Editing a nanobody against a YhbY family protein

The starting design is a 118-residue nanobody that sits against loops and neighboring helices of a putative RNA-binding protein of the YhbY family, from Bombilactobacillus. All structures and binding changes described here are computed, not measured in a lab.

Target sequence: MLNKQQQRFLKKRAQKLPASLQIGKNGLAVTNLEQLQQQLNNQELVKVSVLQNAIVSPIDVITAVQNFDRRILKIQAIGRVIVFYKRAPQKAKRNLSLEVDQIR

Starting nanobody: QVQLVQSGGGLVQAGGSLRLSCAASVRLDYLSSMGWYRQAPGKQRELVADIDYRDDTNYADSGKGRFTISRDNAKNTVYLQMNRLKPEDTAVYYCHARLFGAPRREAWGQGTQVTVSS

In silico complex, binder last:
Amino acid sequence: MLNKQQQRFLKKRAQKLPASLQIGKNGLAVTNLEQLQQQLNNQELVKVSVLQNAIVSPIDVITAVQNFDRRILKIQAIGRVIVFYKRAPQKAKRNLSLEVDQIR
Amino acid sequence: QVQLVQSGGGLVQAGGSLRLSCAASVRLDYLSSMGWYRQAPGKQRELVADIDYRDDTNYADSGKGRFTISRDNAKNTVYLQMNRLKPEDTAVYYCHARLFGAPRREAWGQGTQVTVSS
């Protein structure tokens, strides 16, 4: 569970983050979910862009992502851009989450 | 958006076999599941078999042991192999698919008549 200050920290960190995954016109594929999970497991914060002509909405994407991996948190959704956060399961990959844990 | 094009079907004698095919207009990894329903005259449309993206299969009792569902991701196609056909299997067979993340987004094929004579 993230408090408001932790969420604010992650939102600020996400401002510099480029989108590393795009959901295109054919909609959401299982490989998109697997790629997102893999990126989060390594980097803990990922920005997703839902392209303008996609047949799924950002809300659809958020719902599908959270059903796919319940440990993935939505930090921000502005327009068609979504920021997700997940504590890495491997301790060696926990860099951002250790910073987050220090915030009261 | 997603289009499903069916092929196969026709007239066959009892005890015979048919293979139904359903080609999707998108790669199958955009679909959470694909499957087959059938409808005989005066009856409700009923599930025959489905297969999800993890290759988990589900069969209705009426065809269990005789029908096999499979998919070919390279051809974006799902197959229903129907063996030891009975006159009771006579129906219009419909391909069905569901999209990821969109619970109301389903696609149906045009329907294929299967007629099993005694």

Residues are numbered sequentially along each chain, without an antibody numbering scheme. In the binder's CDR1 loop, Asp29 makes a backbone-to-backbone hydrogen bond with target Val30 and also bonds to Thr31. Binder Tyr30 lies along the target loop from Asn26 to Ala29, and binder Val26 touches Asn26. From CDR2, Tyr53 rests on target Val30. In CDR3, Phe100 covers target Leu28, Ala29 and Val30, while Leu99 leans on target Ile55 and Arg105 hydrogen-bonds to that residue's backbone. Each variant is compared with the baseline, the best design so far.

What happens with leucine in place of the binder's Phe100, whose ring covers target Leu28, Ala29 and Val30?

Prediction: The modelled interaction gets stronger, and this variant becomes the baseline. Leu100 keeps those contacts and adds target Leu33, while binder Asp29 settles against Val30. A branched aliphatic side chain may fit this hydrophobic patch better than a flat ring.

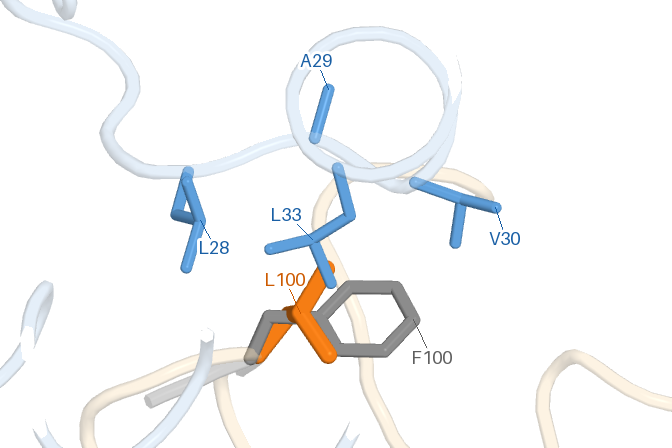
Leucine (orange) in place of Phe100 (gray), with target Leu28, Ala29, Val30 and Leu33 in blue. Dashes in these pictures mark polar contacts in a single prediction; the text goes by what most predictions agree on, which may be fewer bonds.

Binder Tyr30 lines the target's Asn26 to Ala29 loop, and binder Gly101 grazes target Leu28, Asp60 and Ala64. What about lysine in place of Tyr30 together with arginine in place of Gly101?

Prediction: The pair is computed to be very unfavorable, leaving no reliable binding position. The lost ring, crowding at position 101, or both could be responsible.

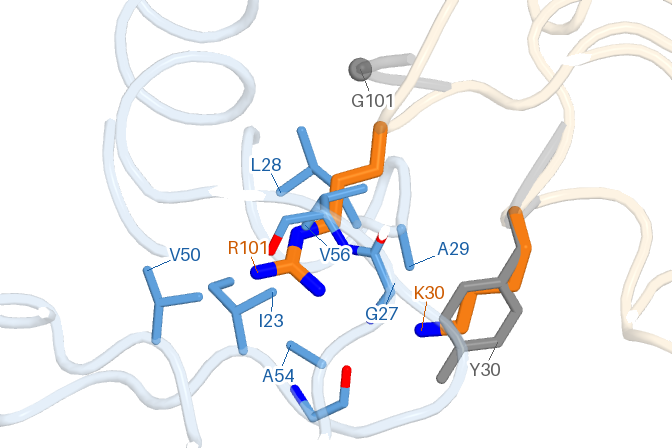
Lysine in place of Tyr30 and arginine in place of Gly101, overlaid on the baseline pose near target residues including Leu28, Ala29 and Val56.

How does aspartate in place of Tyr30 fare alone, against that same target loop?

Prediction: The modelled interaction gets much weaker, and the binder's placement becomes uncertain. A short, charged side chain probably cannot replace the ring's broad contact surface.

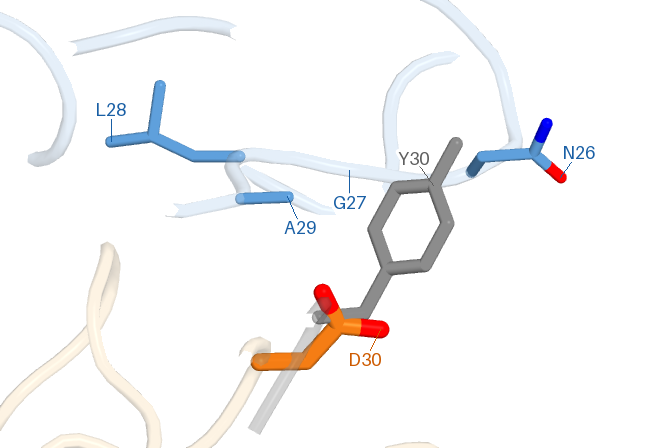
Aspartate in place of Tyr30, beside target Asn26 through Ala29.

In the baseline, binder Val26 only brushes target Asn26, and binder Leu99 rests on target Ile55. What follows from proline in place of Val26 plus tyrosine in place of Leu99?

Prediction: The combination is computed to be favorable, and both edits are kept. Each new residue retains its predecessor's partner. Elsewhere, binder Gln1 gains a backbone hydrogen bond with target Asn26, binder Asp29 bonds to the backbone of target Thr31, and binder Arg105 presses against Ile55, although Tyr30 eases off target Leu28. Proline may stiffen CDR1 and tyrosine may offer Ile55 more surface, but their contributions cannot be separated.

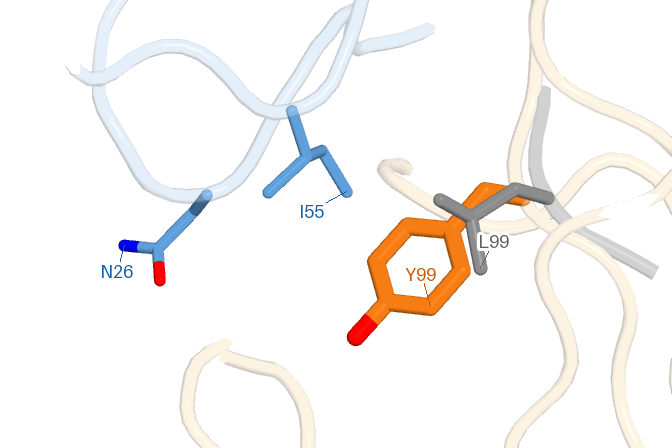
Tyrosine in place of Leu99, with target Asn26 and Ile55.

The binder's Tyr99 now lies against target Ile55. What does aspartate in place of Tyr99 do?

Prediction: It is computed to be strongly unfavorable, with no dependable docking. A carboxylate is costly to pull out of water, and a hydrophobic isoleucine likely offers little in return.

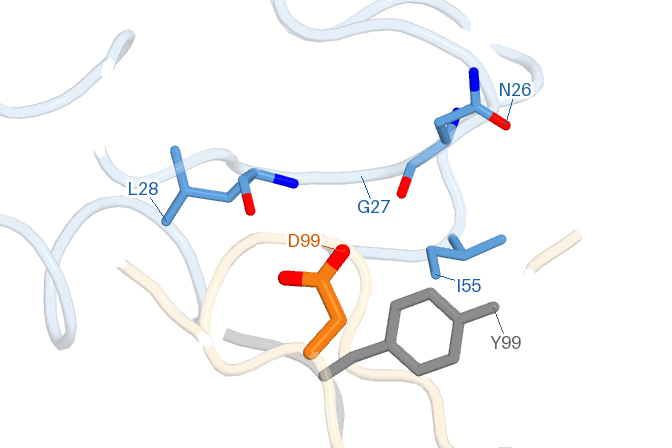
Aspartate in place of Tyr99, overlaid on the baseline pose with target Asn26, Gly27, Leu28 and Ile55.

And phenylalanine in place of Tyr99, which keeps the ring beside Ile55 and removes the hydroxyl?

Prediction: The modelled interaction gets far weaker, and no trustworthy arrangement emerges. The contacts do not explain this: Tyr99 shows no hydrogen bond to the target, and leucine served here earlier without a hydroxyl.

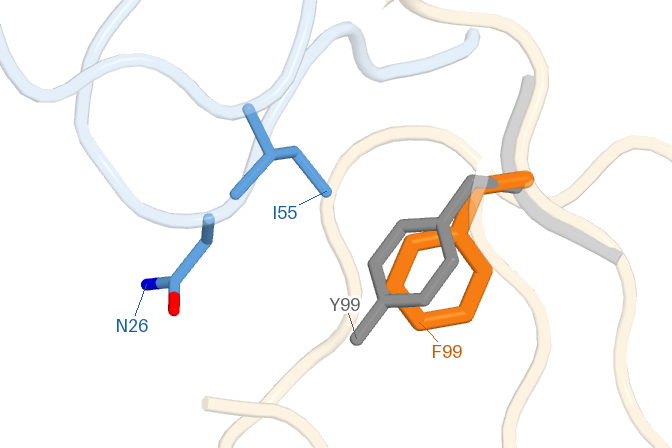
Phenylalanine in place of Tyr99, overlaid on the baseline pose with target Asn26 and Ile55.

Binder Asp29 lies against target Val30, pairs with its backbone, and hydrogen-bonds to Thr31. What comes of lysine in place of Asp29?

Prediction: This edit is computed to be very unfavorable. Lys29 merely skims target Ala29 and Val30, the position's hydrogen bonds vanish, and binder Gln1 loses its bond to Asn26. Lysine's long side chain cannot accept hydrogen bonds, which probably undoes the fit at Thr31.

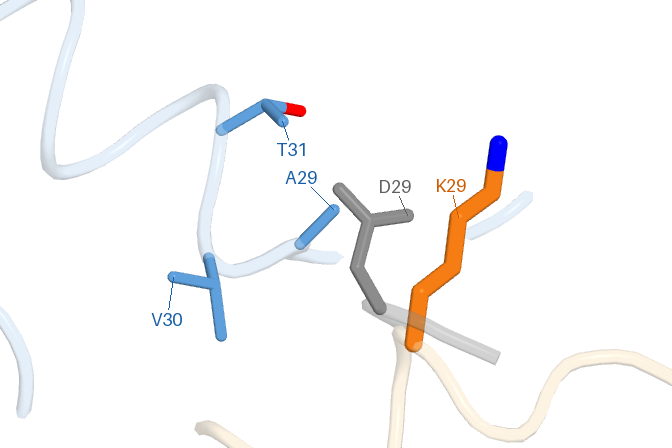
Lysine in place of Asp29, with target Ala29, Val30 and Thr31.

Binder Gly101 sits just within reach of target Leu28, Val56, Asp60 and Ala64. How does leucine in place of Gly101 affect things?

Prediction: A much weaker modelled interaction results, without a settled binding position. There may be too little room for a side chain, or the loop may need a backbone shape that glycine adopts most easily.

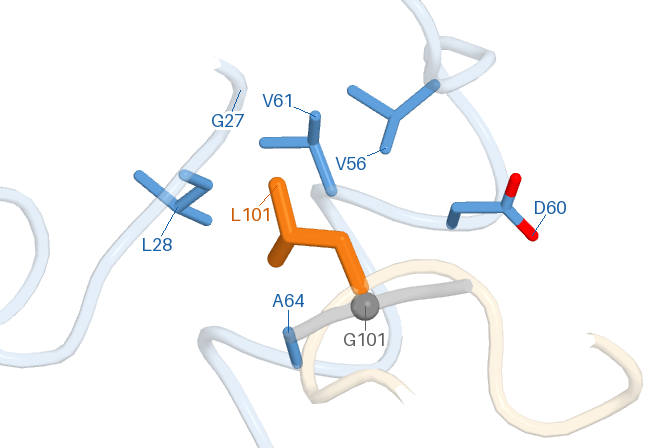
Leucine in place of Gly101, with target residues including Leu28, Val56, Asp60 and Ala64.

Binder Tyr53 touches target Val30, and binder Tyr99 touches target Ile55. What about histidine in place of Tyr53 along with asparagine in place of Tyr99?

Prediction: Together they are computed to be highly unfavorable, and the binder cannot be placed reliably. Both put smaller, polar groups against hydrophobic residues, a plausible cost, though neither edit can be blamed alone.

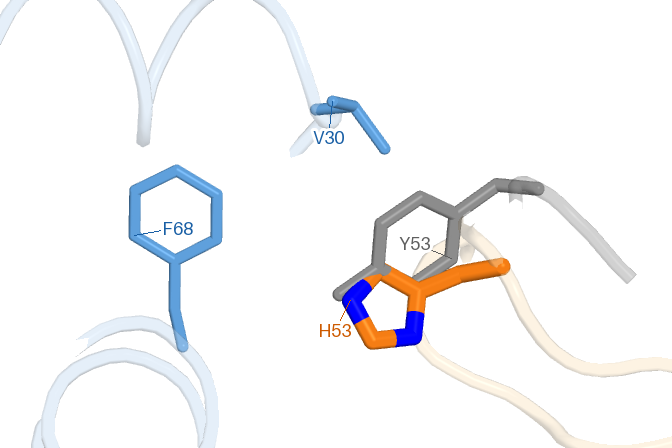
Histidine in place of Tyr53, with target Val30 and Phe68.

What is the effect of tryptophan in place of the binder's Leu100, which nestles among target Leu28, Ala29, Val30 and Leu33?

Prediction: The modelled interaction gets much weaker. Trp100 touches the same residues, and binder Tyr53 gains contact with target Phe68, but binder Asp29 loses its packing against Val30 and its hydrogen bonds to Thr31. The bulky ring seems to shift the interface at the expense of those bonds.

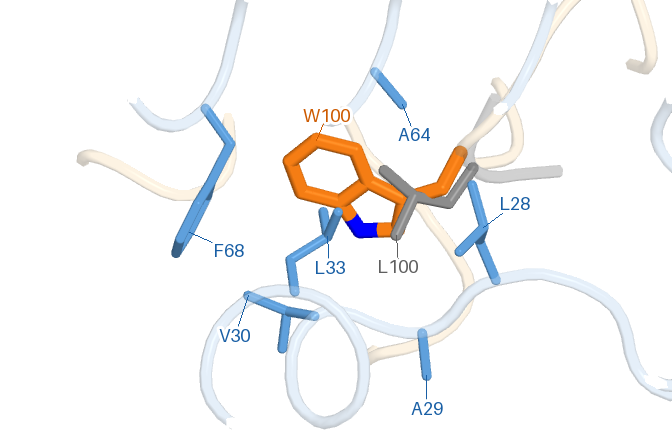
Tryptophan in place of Leu100, with target Leu28, Ala29, Val30, Leu33, Ala64 and Phe68.

How about leucine in place of Asp29, putting a nonpolar group of similar shape where the binder meets target Val30 and Thr31?

Prediction: The swap is computed to be very unfavorable, and the docking becomes doubtful. Shape alone appears insufficient, since leucine's side chain cannot hydrogen-bond to Thr31.

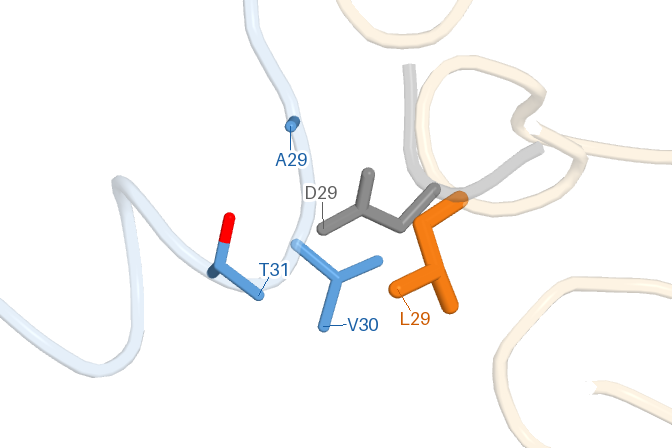
Leucine in place of Asp29, with target Ala29, Val30 and Thr31.

Binder Leu31 makes no consistent contact with the target. What happens with phenylalanine in place of Leu31?

Prediction: The modelled interaction gets stronger, and Phe31 joins the baseline. It has no lasting target contact either, but binder Val2 now touches target Asn26, while Gln1 loses its hydrogen bond there. The effect is presumably indirect, perhaps through the shape of CDR1.

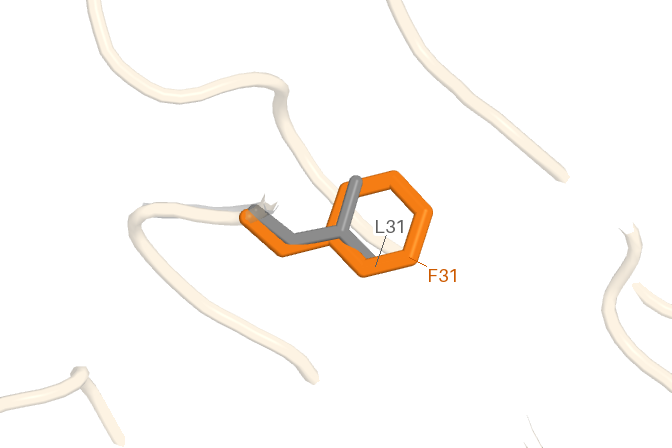
Phenylalanine in place of Leu31, with no target residue near enough to be drawn.

In the baseline, binder Arg105 rests its side chain against target Ile55. What does leucine in place of Arg105 bring?

Prediction: The edit is computed to be favorable and is carried forward. Leu105 keeps the Ile55 contact, while binder Ala102 now meets target Asp60 and binder Arg104 forms a salt bridge with it. Leucine is a natural partner for isoleucine and may let CDR3 settle closer to Asp60.

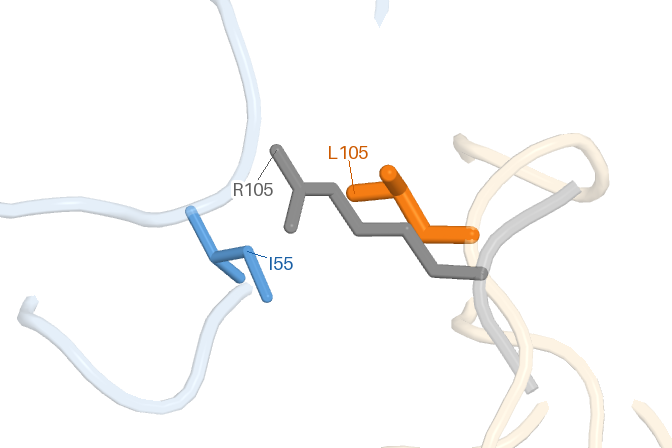
Leucine in place of Arg105, beside target Ile55.

Binder Asp29 now touches target Ala29 in addition to its contacts with Val30 and Thr31. How does valine in place of Asp29 do?

Prediction: The modelled interaction becomes far weaker, with no clear binding geometry. Valine could offer hydrophobic contact, but that apparently cannot make up for the carboxylate's hydrogen bonding.

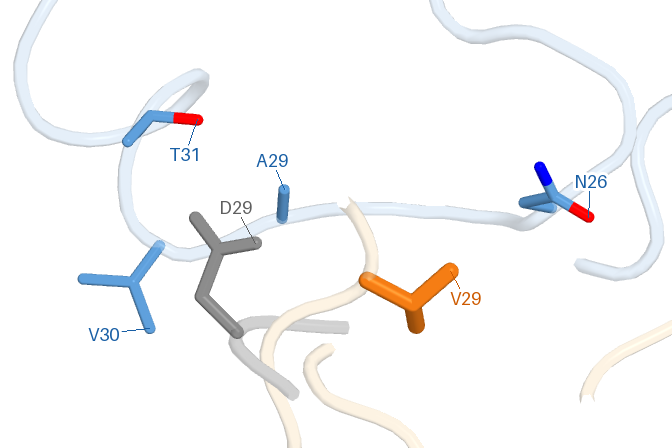
Valine in place of Asp29, overlaid on the baseline pose with target Asn26, Ala29, Val30 and Thr31.

What about tyrosine in place of Asp29, presenting a ring and a hydroxyl to the same stretch of target?

Prediction: Tyrosine is computed to be strongly unfavorable, leaving the complex poorly defined. Its hydroxyl can hydrogen-bond, but probably lies too far from the backbone to stand in for aspartate.

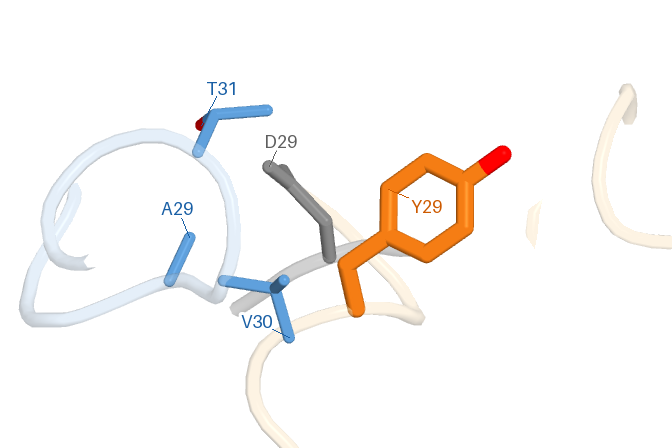
Tyrosine in place of Asp29, with target Ala29, Val30 and Thr31.

Binder Ala102 sits against target Asp60. What changes with glycine in place of Ala102?

Prediction: The modelled interaction gets weaker, though less sharply than in the earlier losses. Gly102 only brushes target Val56, the salt bridge from binder Arg104 to Asp60 disappears, and binder Asp29 loses contact with target Ala29. Removing the methyl group likely costs packing and loosens the loop.

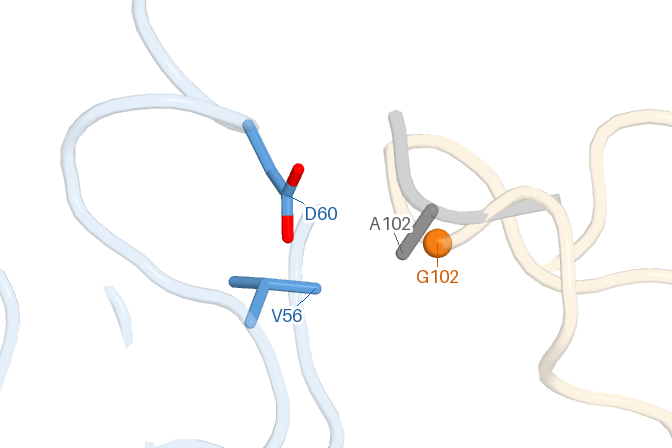
Glycine in place of Ala102, with target Val56 and Asp60.

What follows from valine in place of the binder's Gly101, which now lightly touches target Asp60 and Ala64?

Prediction: The variant is computed to be very unfavorable. Val101 contacts target Leu28, Val56, Asp60, Val61 and Ala64, and binder Gln1 regains its bond to Asn26. However, binder Leu100 comes away from Leu28, and binder Asp29 loses its packing against Val30. The added bulk seems to gain contacts by displacing more useful ones.

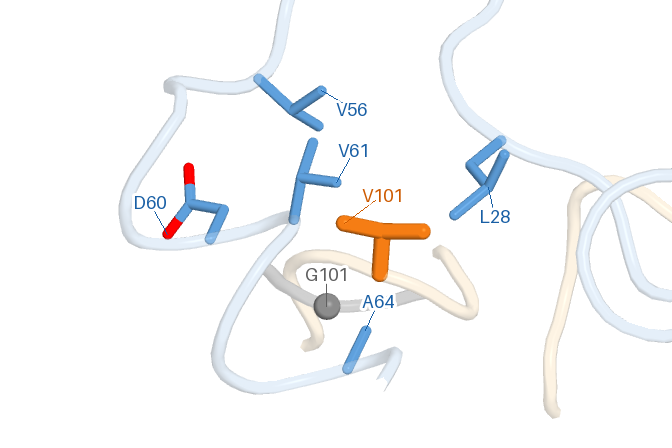
Valine in place of Gly101, with target Leu28, Val56, Asp60, Val61 and Ala64.

Binder Tyr30 again spans target Asn26, Gly27, Leu28 and Ala29 in the baseline. How does glutamate in place of Tyr30 fare?

Prediction: The modelled interaction gets much weaker, and the binder has no convincing placement. Glutamate reaches farther than aspartate, but it too is charged and lacks the flat face this loop appears to favor.

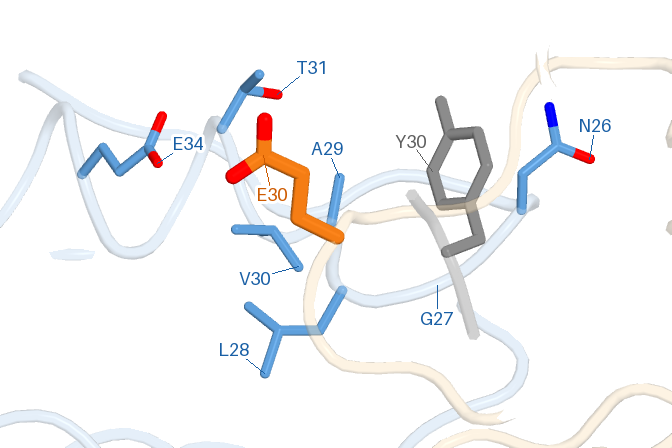
Glutamate in place of Tyr30, overlaid on the baseline pose with target Asn26 through Thr31 and Glu34.

The best design overall carries proline in place of Val26, phenylalanine in place of Leu31, tyrosine in place of Leu99, leucine in place of Phe100 and leucine in place of Arg105. Its modelled interaction is far stronger than the starting design's, and its interface is predicted with confidence.

Final nanobody: QVQLVQSGGGLVQAGGSLRLSCAASPRLDYFSSMGWYRQAPGKQRELVADIDYRDDTNYADSGKGRFTISRDNAKNTVYLQMNRLKPEDTAVYYCHARYLGAPRLEAWGQGTQVTVSS

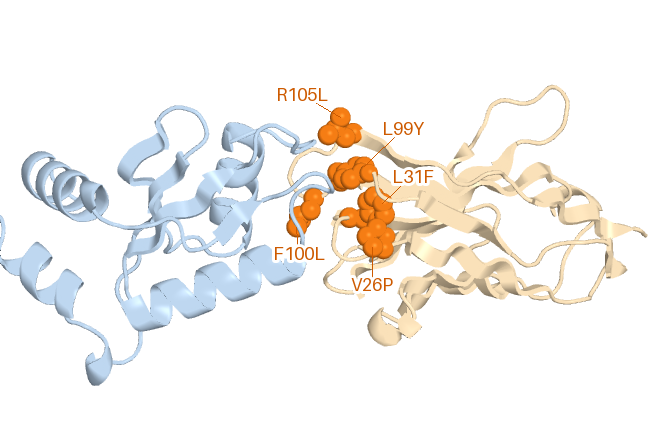
The whole final complex, with the target in pale blue, the binder in pale orange and the side chains that differ from the start as orange spheres.

The predictions favor a binder that grips the target from Asn26 to Leu33. Binder position 29 calls for aspartate, hydrogen-bonded to target Thr31, and position 30 for tyrosine lying along the target loop. At position 100, leucine suits the patch around target Leu28, Val30 and Leu33 better than either larger ring, with binder Tyr53 also covering Val30. Target Ile55 is best served by tyrosine at binder position 99, where even phenylalanine is no substitute, and leucine at 105. Target Asp60 pairs with the binder's Ala102 and positively charged Arg104, while binder Phe31 seems to help indirectly.

The same predictions argue against replacing the binder's Asp29, putting charge at positions 30 or 99, enlarging Leu100 or Gly101, and trimming Ala102 to glycine. They favor preserving the close fit around target Val30 and Thr31 over adding contacts that disturb it.